Designing a minibinder for a metal-sensitive transcriptional regulator from Leptospira

The target is a metal-sensitive transcriptional regulator from Leptospira, and the sequence used may represent just one domain of it. The site is an almost entirely helical surface, rich in lysine and arginine, with acidic and nonpolar side chains among them.

Target sequence: MDKKLESSKKIQDRLSRLEGHLKSVKRMVEEGKPCNDVIHQIAAVQAALSKVAKLMIEDHFSHSILAQTKSPELKTDLKEFMASIDNYFRTIH

Starting binder, 91 residues: SSSEELEELKEELKKIMSELLSKVKTDDPDFKAFLNAVEDGIDFIVESLNPTKEDVEETISIIENYKNAPEEFKPILEEIKEVLKKIKEEL

This is the structural model for those sequences.
């Protein structure tokens, strides 16, 4: 299985775990768990979704954009652009 | 090289996490949600092209802030934290 197909499978597995995570949060509410504990887990689900999006963006960049670029100068520009985007998201977090 | 050390640490982390999950028999939704959060953090660190020290610290904090872990799992959770700290040093 090549890396692109393996990466897609891993993203799907993460989304499946997120479904289970959210089901556990729902059960915490049903069982009357403390509000602070539930909200902490809601924040964890939000963070996990953001990480799935980051992994999908990384996969797209590596396999669809960077691999198809022929010009060494353009590859360098694209890598610098991706690094700038990554730095920006860390800053506004 | 540090790249090889990082990959070895990532494999160790996956192994210890898998061992933890295999031993959990509880259906407590609080503990299961905690384990999902830790597993999500670990999987991201292992699979991201550019994991950061902040990503690692976030997962360490999830473990440190959880106070209700059954006593039998506390040693394994400490092992996971120690491997995470080593990964953080390699980043």
């Amino acid at each position: 299985m090549d890396k692109k197909l393996e990466s897609s499978k891993k993203i799907q597995d993460r989304l499946s775990r997120l479904e289970g995570h959210l089901k556990s949060v729902k059960r915490m509410v049903e069982e009357g768990k403390p509000c602070n504990d539930v909200i902490h887990q809601i924040a964890a689900v939000q963070a996990a979704l953001s990480k799935v999006a980051k992994l999908m963006i990384e996969d797209h960049f590596s396999h669809s954009i960077l691999a198809q670029t022929k010009s060494p100068e353009l590859k360098t520009d694209l890598k610098e652009f991706m690094a700038s985007i990554d730095n920006y998201f860390r800053t506004i977090h | 090289s540090s790249s090889e050390e990082l990959e070895e640490l990532k494999e160790e982390l996956k192994k210890i996490m898998s061992e933890l999950l295999s031993k959990v028999k509880t259906d407590d939704p609080d503990f299961k949600a905690f384990l999902n959060a830790v597993e999500d953090g670990i999987d991201f660190i292992v699979e991201s092209l550019n994991p950061t020290k902040e990503d690692v610290e976030e997962t360490i904090s999830i473990i440190e802030n959880y106070k209700n872990a059954p006593e039998e799992f506390k040693p394994i959770l400490e092992e996971i934290k120690e491997v995470l700290k080593k990964i953080k040093e390699e980043l």

All structures and outcomes here come from a structure prediction model, and no binding has been measured. Every substitution is in the binder, which meets the target mainly through its second helix and the flanking loops. Each mutant is compared with the parent sequence, meaning the best design up to that point.

The first mutant has tyrosine in place of Asp40 and is expected to reduce affinity. The aspartate forms a salt bridge with the target's Arg17 and rests against its Ala48. The mutant cannot be placed on the target reliably, but lost charge pairing and a bulky ring in a close fit are both plausible causes.

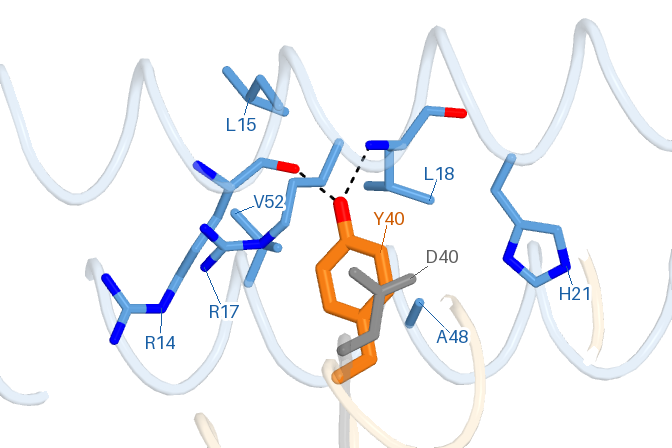
Tyrosine in place of Asp40 near the target's Arg17, His21 and Ala48, with the old side chain gray, the new one orange and target residues blue. Each close-up shows one of several predicted models, with close polar atoms joined by dashes; the discussion ignores those that don't recur across predictions.

Glutamate in place of Pro29, together with asparagine in place of the binder's Glu58, is disfavored by the calculation. The proline packs against the target's Arg27, Met28 and Glu31, and the original glutamate pairs with its Lys51. With the mutant's binding mode uncertain, either loss could be responsible.

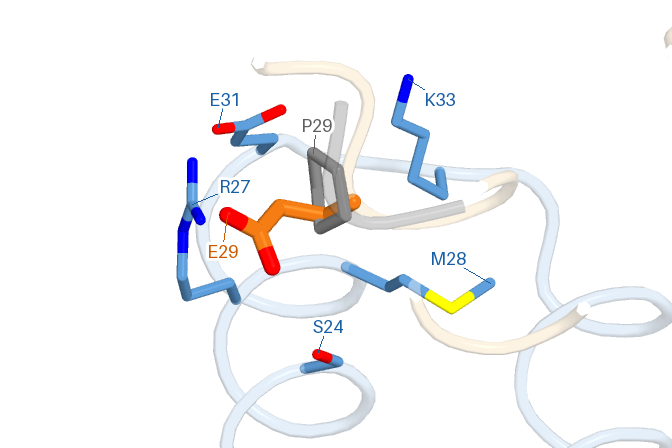
Glutamate in place of Pro29, overlaid on the parent's pose beside the target's Arg27, Met28 and Glu31.

Tyrosine in place of Phe44 leaves predicted affinity about the same. Both rings lie against the target's Lys51, Lys54 and Leu55, where the lysines' hydrocarbon stems can serve as a nonpolar surface. The added hydroxyl seems to be tolerated without benefit, and the parent sequence stays.

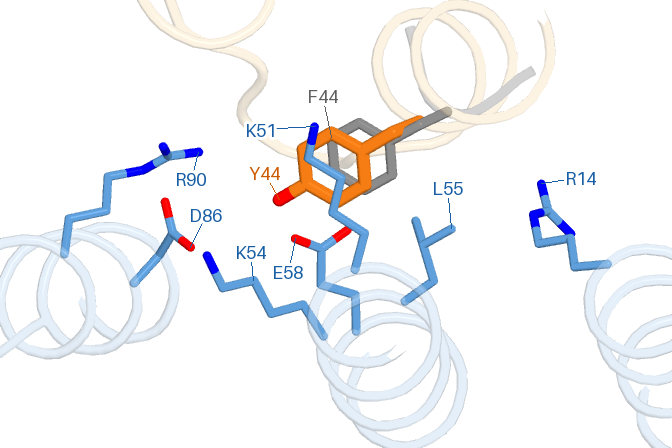
Tyrosine in place of Phe44, with the target's Lys51, Lys54 and Leu55.

With proline in place of Phe34, the binder is less likely to bind, by the model. The phenylalanine only grazes the target's Gln41, and the mutant has no dependable pose. Proline cannot donate a backbone hydrogen bond, so it may distort the second helix.

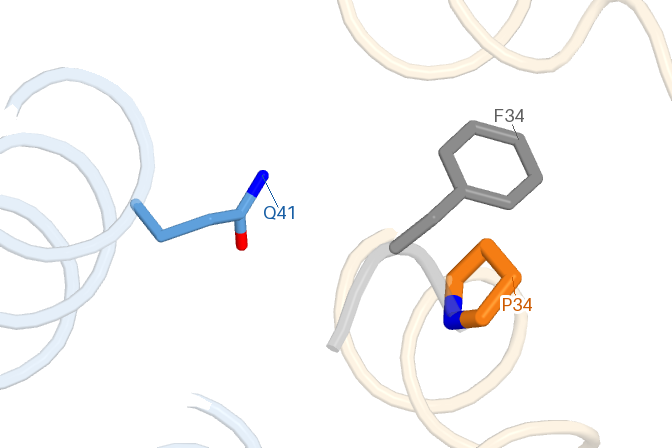
Proline in place of Phe34, near the target's Gln41.

The next mutant combines serine in place of Asp30 with methionine in place of Leu49, and is expected to enhance affinity greatly. Asp30 sits near the like charge of the target's Asp37, whereas the neutral serine just brushes its Met28 and Lys33. Methionine keeps leucine's packing and backbone hydrogen bond with the target's Glu58 and also reaches its Phe61. The binder's Asp43 gains packing and a salt bridge with the target's Arg14. Relieved repulsion and wider nonpolar contact could both contribute, and both substitutions enter the parent sequence.

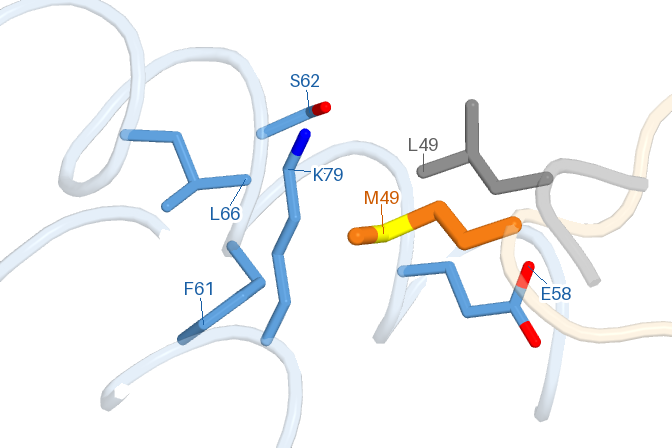
Methionine in place of Leu49, with the target's Glu58, Phe61, Ser62 and Leu66.

Serine in place of Pro29 is inferior by the score. The proline now packs against the target's Ser24, Arg27, Met28, Glu31 and Lys33. Serine keeps the packing on Arg27 and Met28 and hydrogen-bonds to Glu31, while the binder's Asp43 loses the target's Arg14. One polar bond apparently cannot replace the ring's broad fit.

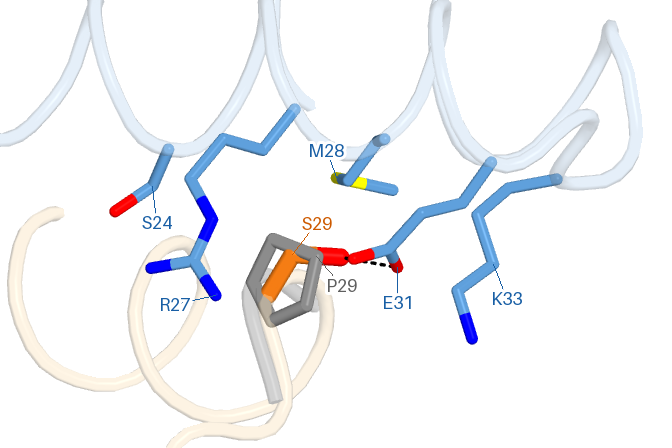
Serine in place of Pro29, among the target's Ser24, Arg27, Met28, Glu31 and Lys33.

The calculation strongly disfavors arginine in place of Phe44, and yields no trustworthy pose for it. The substitution removes the ring from the target's Lys51, Lys54 and Leu55 and would bring a positive charge beside two lysines. Since tyrosine is tolerated, this patch probably suits an uncharged aromatic side chain.

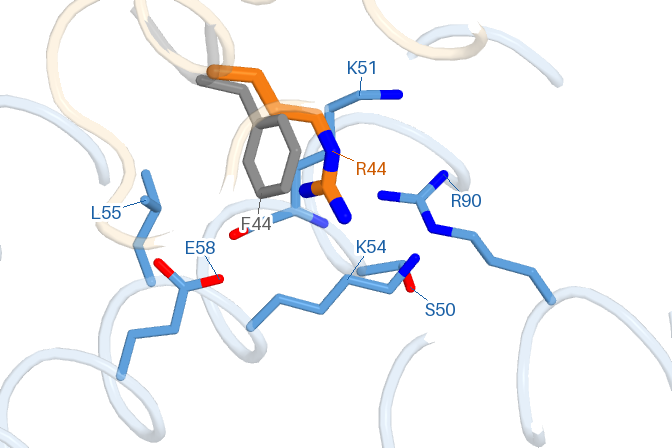
Arginine in place of Phe44, overlaid on the parent's pose beside the target's Lys51, Lys54 and Leu55.

Glutamate in place of Lys32 makes the binder more likely to bind, by the model. The lysine lies close to the target's Arg27, which is also positive. Glutamate forms a salt bridge with that arginine and a hydrogen bond to the target's Ser24. The binder's Asp27 gives up its own bridge to Arg27, but turning repulsion into attraction seems to outweigh this. Glu32 is carried forward.

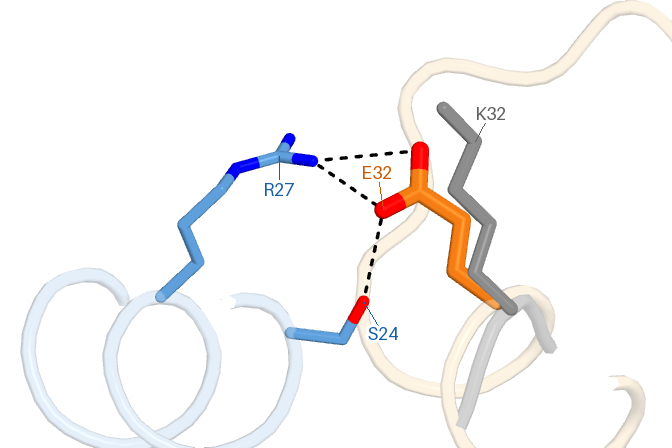
Glutamate in place of Lys32, with the target's Ser24 and Arg27.

Glycine in place of Glu32 is expected to reduce affinity. The bridge to the target's Arg27 and the hydrogen bond to its Ser24 disappear, leaving only slight contact with the serine. This suggests that glutamate does more than remove lysine's charge, although glycine may also loosen the helix.

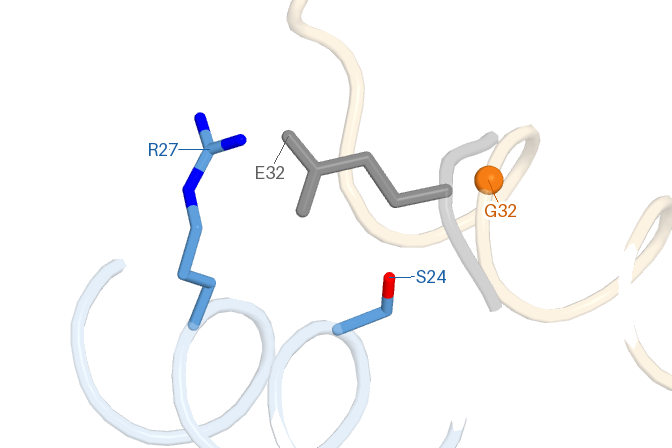
Glycine in place of Glu32, beside the target's Ser24 and Arg27.

A mutant with asparagine in place of Met49 is far inferior by the score. The backbone hydrogen bond to the target's Glu58 survives, but packing on that residue and on Phe61 is gone, and the binder's Asp43 loses the target's Arg14. A short polar side chain appears unable to do methionine's work.

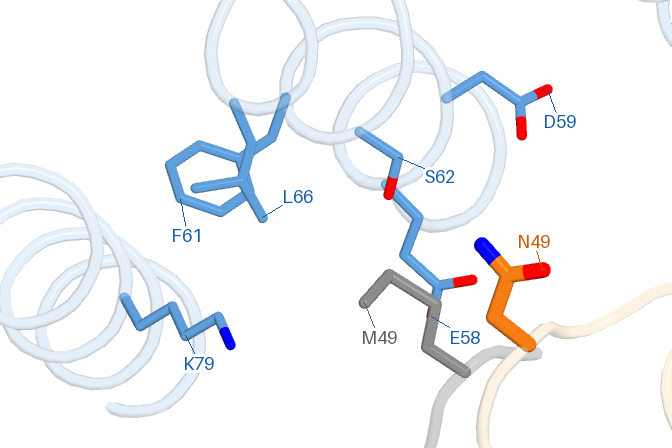
Asparagine in place of Met49, with the target's Glu58, Phe61 and Ser62.

Leucine in place of Glu39, paired with lysine in place of Glu54, is less likely to bind, by the model. Leucine still lies against the target's Arg17 but cannot form glutamate's salt bridge, and binder position 54 makes no lasting contact with either side chain. Among other shifts, the binder's Glu47 trades the target's Lys10 for Arg14. The lost bridge to Arg17 is a likely cause, though the two substitutions are not separated.

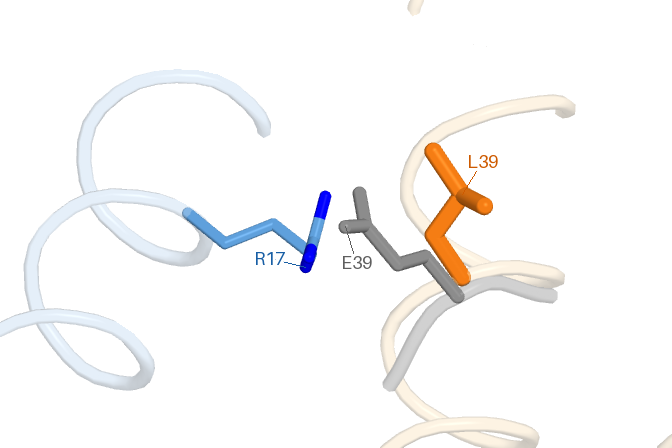
Leucine in place of Glu39, next to the target's Arg17.

Arginine in place of Asp27 is disfavored by the calculation. Either residue makes a backbone hydrogen bond to the target's Arg27, so the direct contact does not explain the result. The added positive charge may be unwelcome there. The binder's Asp28 also comes near the like charge of the target's Glu31, and its Asp43 loses the target's Arg14.

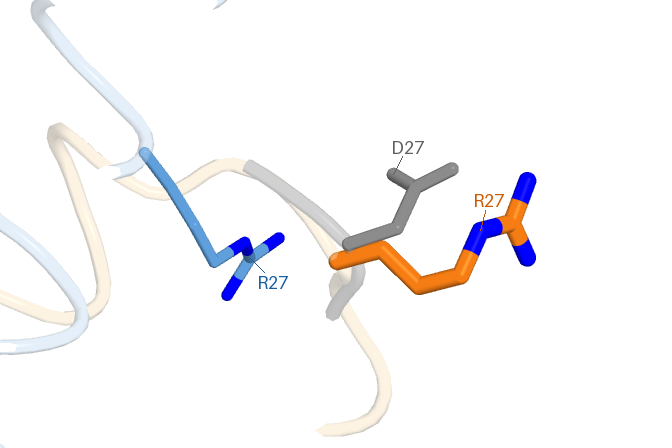
Arginine in place of the binder's Asp27, beside the target's Arg27.

A large reduction in affinity is expected from asparagine in place of Ala33. The alanine packs on the target's Gln41 and makes a backbone hydrogen bond to its His21, and asparagine exchanges both for a hydrogen bond to its Ser24. Nearby, the binder's Asp28 loses its bridge to the target's Lys33, and Pro29 loses part of its packing. The larger side chain may be pushing this end of the helix out of position.

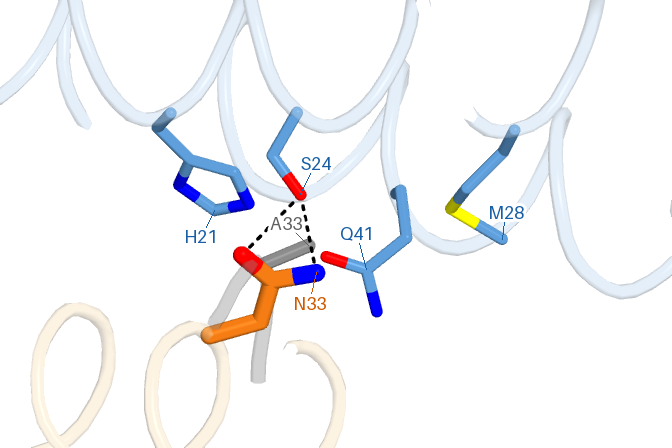
Asparagine in place of Ala33, with the target's His21, Ser24, Met28 and Gln41.

Isoleucine in place of Met49, with arginine in place of Glu54, is inferior by the score. Isoleucine keeps both interactions with the target's Glu58 but falls short of its Phe61, and the new arginine makes only glancing contact with its Arg90. The target's Lys51 switches partners from the binder's Glu58 to Asp40. The shorter reach at position 49 may matter, but so may the charge reversal at 54.

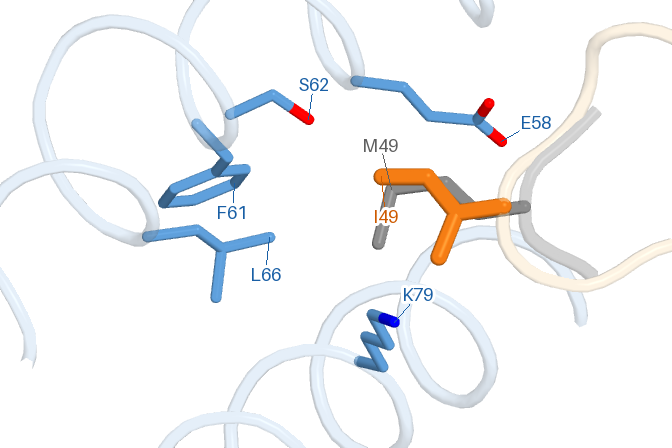
Isoleucine in place of Met49, with the target's Glu58, Phe61 and Leu66.

Phenylalanine in place of Ser30, combined with tyrosine in place of Phe44, is much less likely to bind, by the model. Phe30 packs on the target's Met28 and Lys33, which serine only brushes, and Tyr44 keeps the ring's contacts while adding a hydrogen bond to the target's Arg90. However, the binder's Asp28 loses its salt bridge, Pro29 some packing and Ala33 its backbone hydrogen bond. Tyr44 alone is neutral in an earlier parent sequence, so bulk at position 30 is the likelier cause.

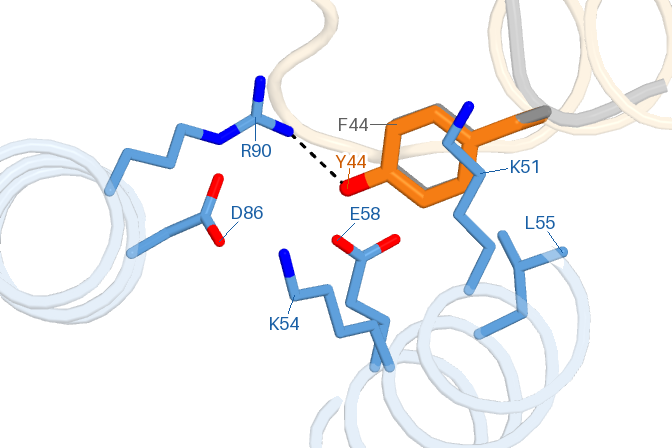
Tyrosine in place of Phe44, with the target's Lys51, Lys54, Leu55 and Arg90.

Glycine in place of Met49, along with aspartate in place of the binder's Glu58, is strongly disfavored by the calculation. Neither new residue stays in touch with the target, so the contacts with its Glu58, Phe61 and Lys51 at these positions vanish. The binder's Ser48 also loses its hydrogen bond to the target's Glu58. A slack loop and a shorter acidic side chain could each contribute.

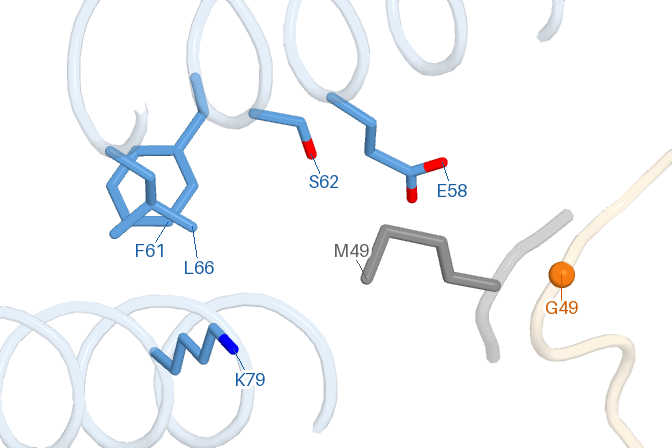
Glycine in place of Met49, near the target's Glu58 and Phe61.

Valine in place of Ala33 is expected to reduce affinity sharply. It packs more widely than alanine, against the target's His21, Ser24 and Gln41, yet the backbone hydrogen bond to His21 and the bridge from the binder's Asp28 to the target's Lys33 are lost. Polar asparagine and nonpolar valine break the same two links, which points to size as the problem.

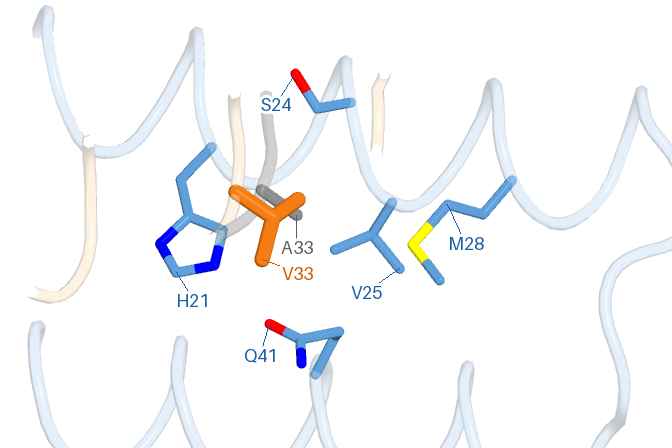
Valine in place of Ala33, among the target's His21, Ser24, Met28 and Gln41.

Phenylalanine in place of Asn36 is superior by the score. Asparagine packs only on the target's His21, while the ring spreads across its Arg17, Gly20 and His21. Glycine has no side chain, which probably leaves room for a flat ring to settle on the target's helix between the two larger residues. Phe36 joins the parent sequence.

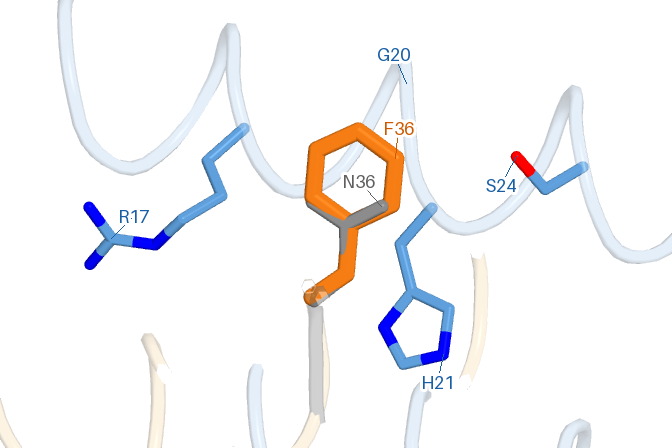
Phenylalanine in place of Asn36, with the target's Arg17, Gly20 and His21.

Alanine in place of Glu39, together with arginine in place of the binder's Glu58, is expected to reduce affinity. Alanine touches the target's Arg17 without the salt bridge, and the new arginine has no stable contact where glutamate pairs with the target's Lys51. The binder's Glu47 again swaps the target's Lys10 for Arg14. Either broken charge pair could account for the decline.

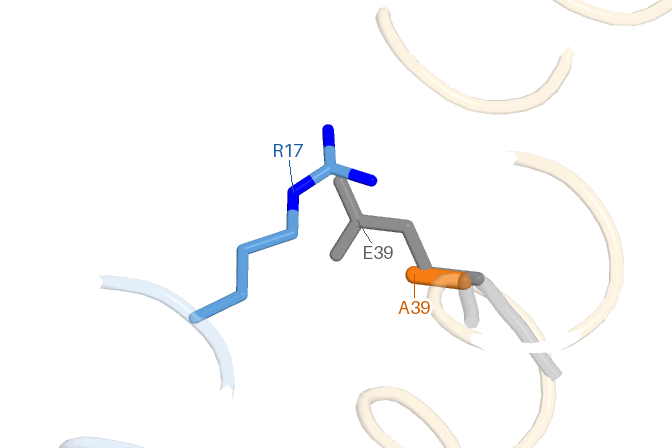
Alanine in place of Glu39, next to the target's Arg17.

The best design overall carries Ser30, Glu32, Phe36 and Met49. It is far superior to the starting binder by the score, and its interface is predicted with confidence.

Final sequence: SSSEELEELKEELKKIMSELLSKVKTDDPSFEAFLFAVEDGIDFIVESMNPTKEDVEETISIIENYKNAPEEFKPILEEIKEVLKKIKEEL

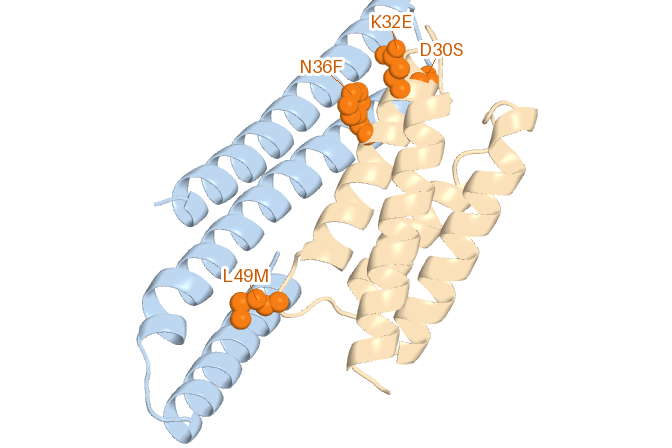
The whole final complex, with the target pale blue, the binder pale orange and the side chains that differ from the start as orange spheres.

The predictions favor a binder that meets this target's positive charges with acidic side chains. The binder's Glu32 pairs with the target's Arg27, Glu39 with Arg17, Asp43 with Arg14 and Arg17, and Glu58 with Lys51, while Asp28, Glu47 and Asp55 reach the target's Lys33, Lys10 and Arg90. The evidence is clearest at position 32, since Glu39 and the binder's Glu58 change only in double mutants.

Between these charges, the predictions favor well-fitted nonpolar groups. The binder's Pro29 covers the patch around the target's Met28, and an aromatic ring at position 36 lies over the target's Gly20. Phenylalanine or tyrosine at 44 rests on the target's Lys51, Lys54 and Leu55, and a long, flexible methionine at 49 reaches the target's Phe61.

Binder position 33 does best as alanine, and position 30 probably needs to be small and uncharged. The calculation disfavors positive charge facing the target's arginines and lysines, tyrosine at 40, proline at 34 within the helix, and a short polar side chain at 49. Extra packing seems to help only where it leaves the neighboring hydrogen bonds and salt bridges intact.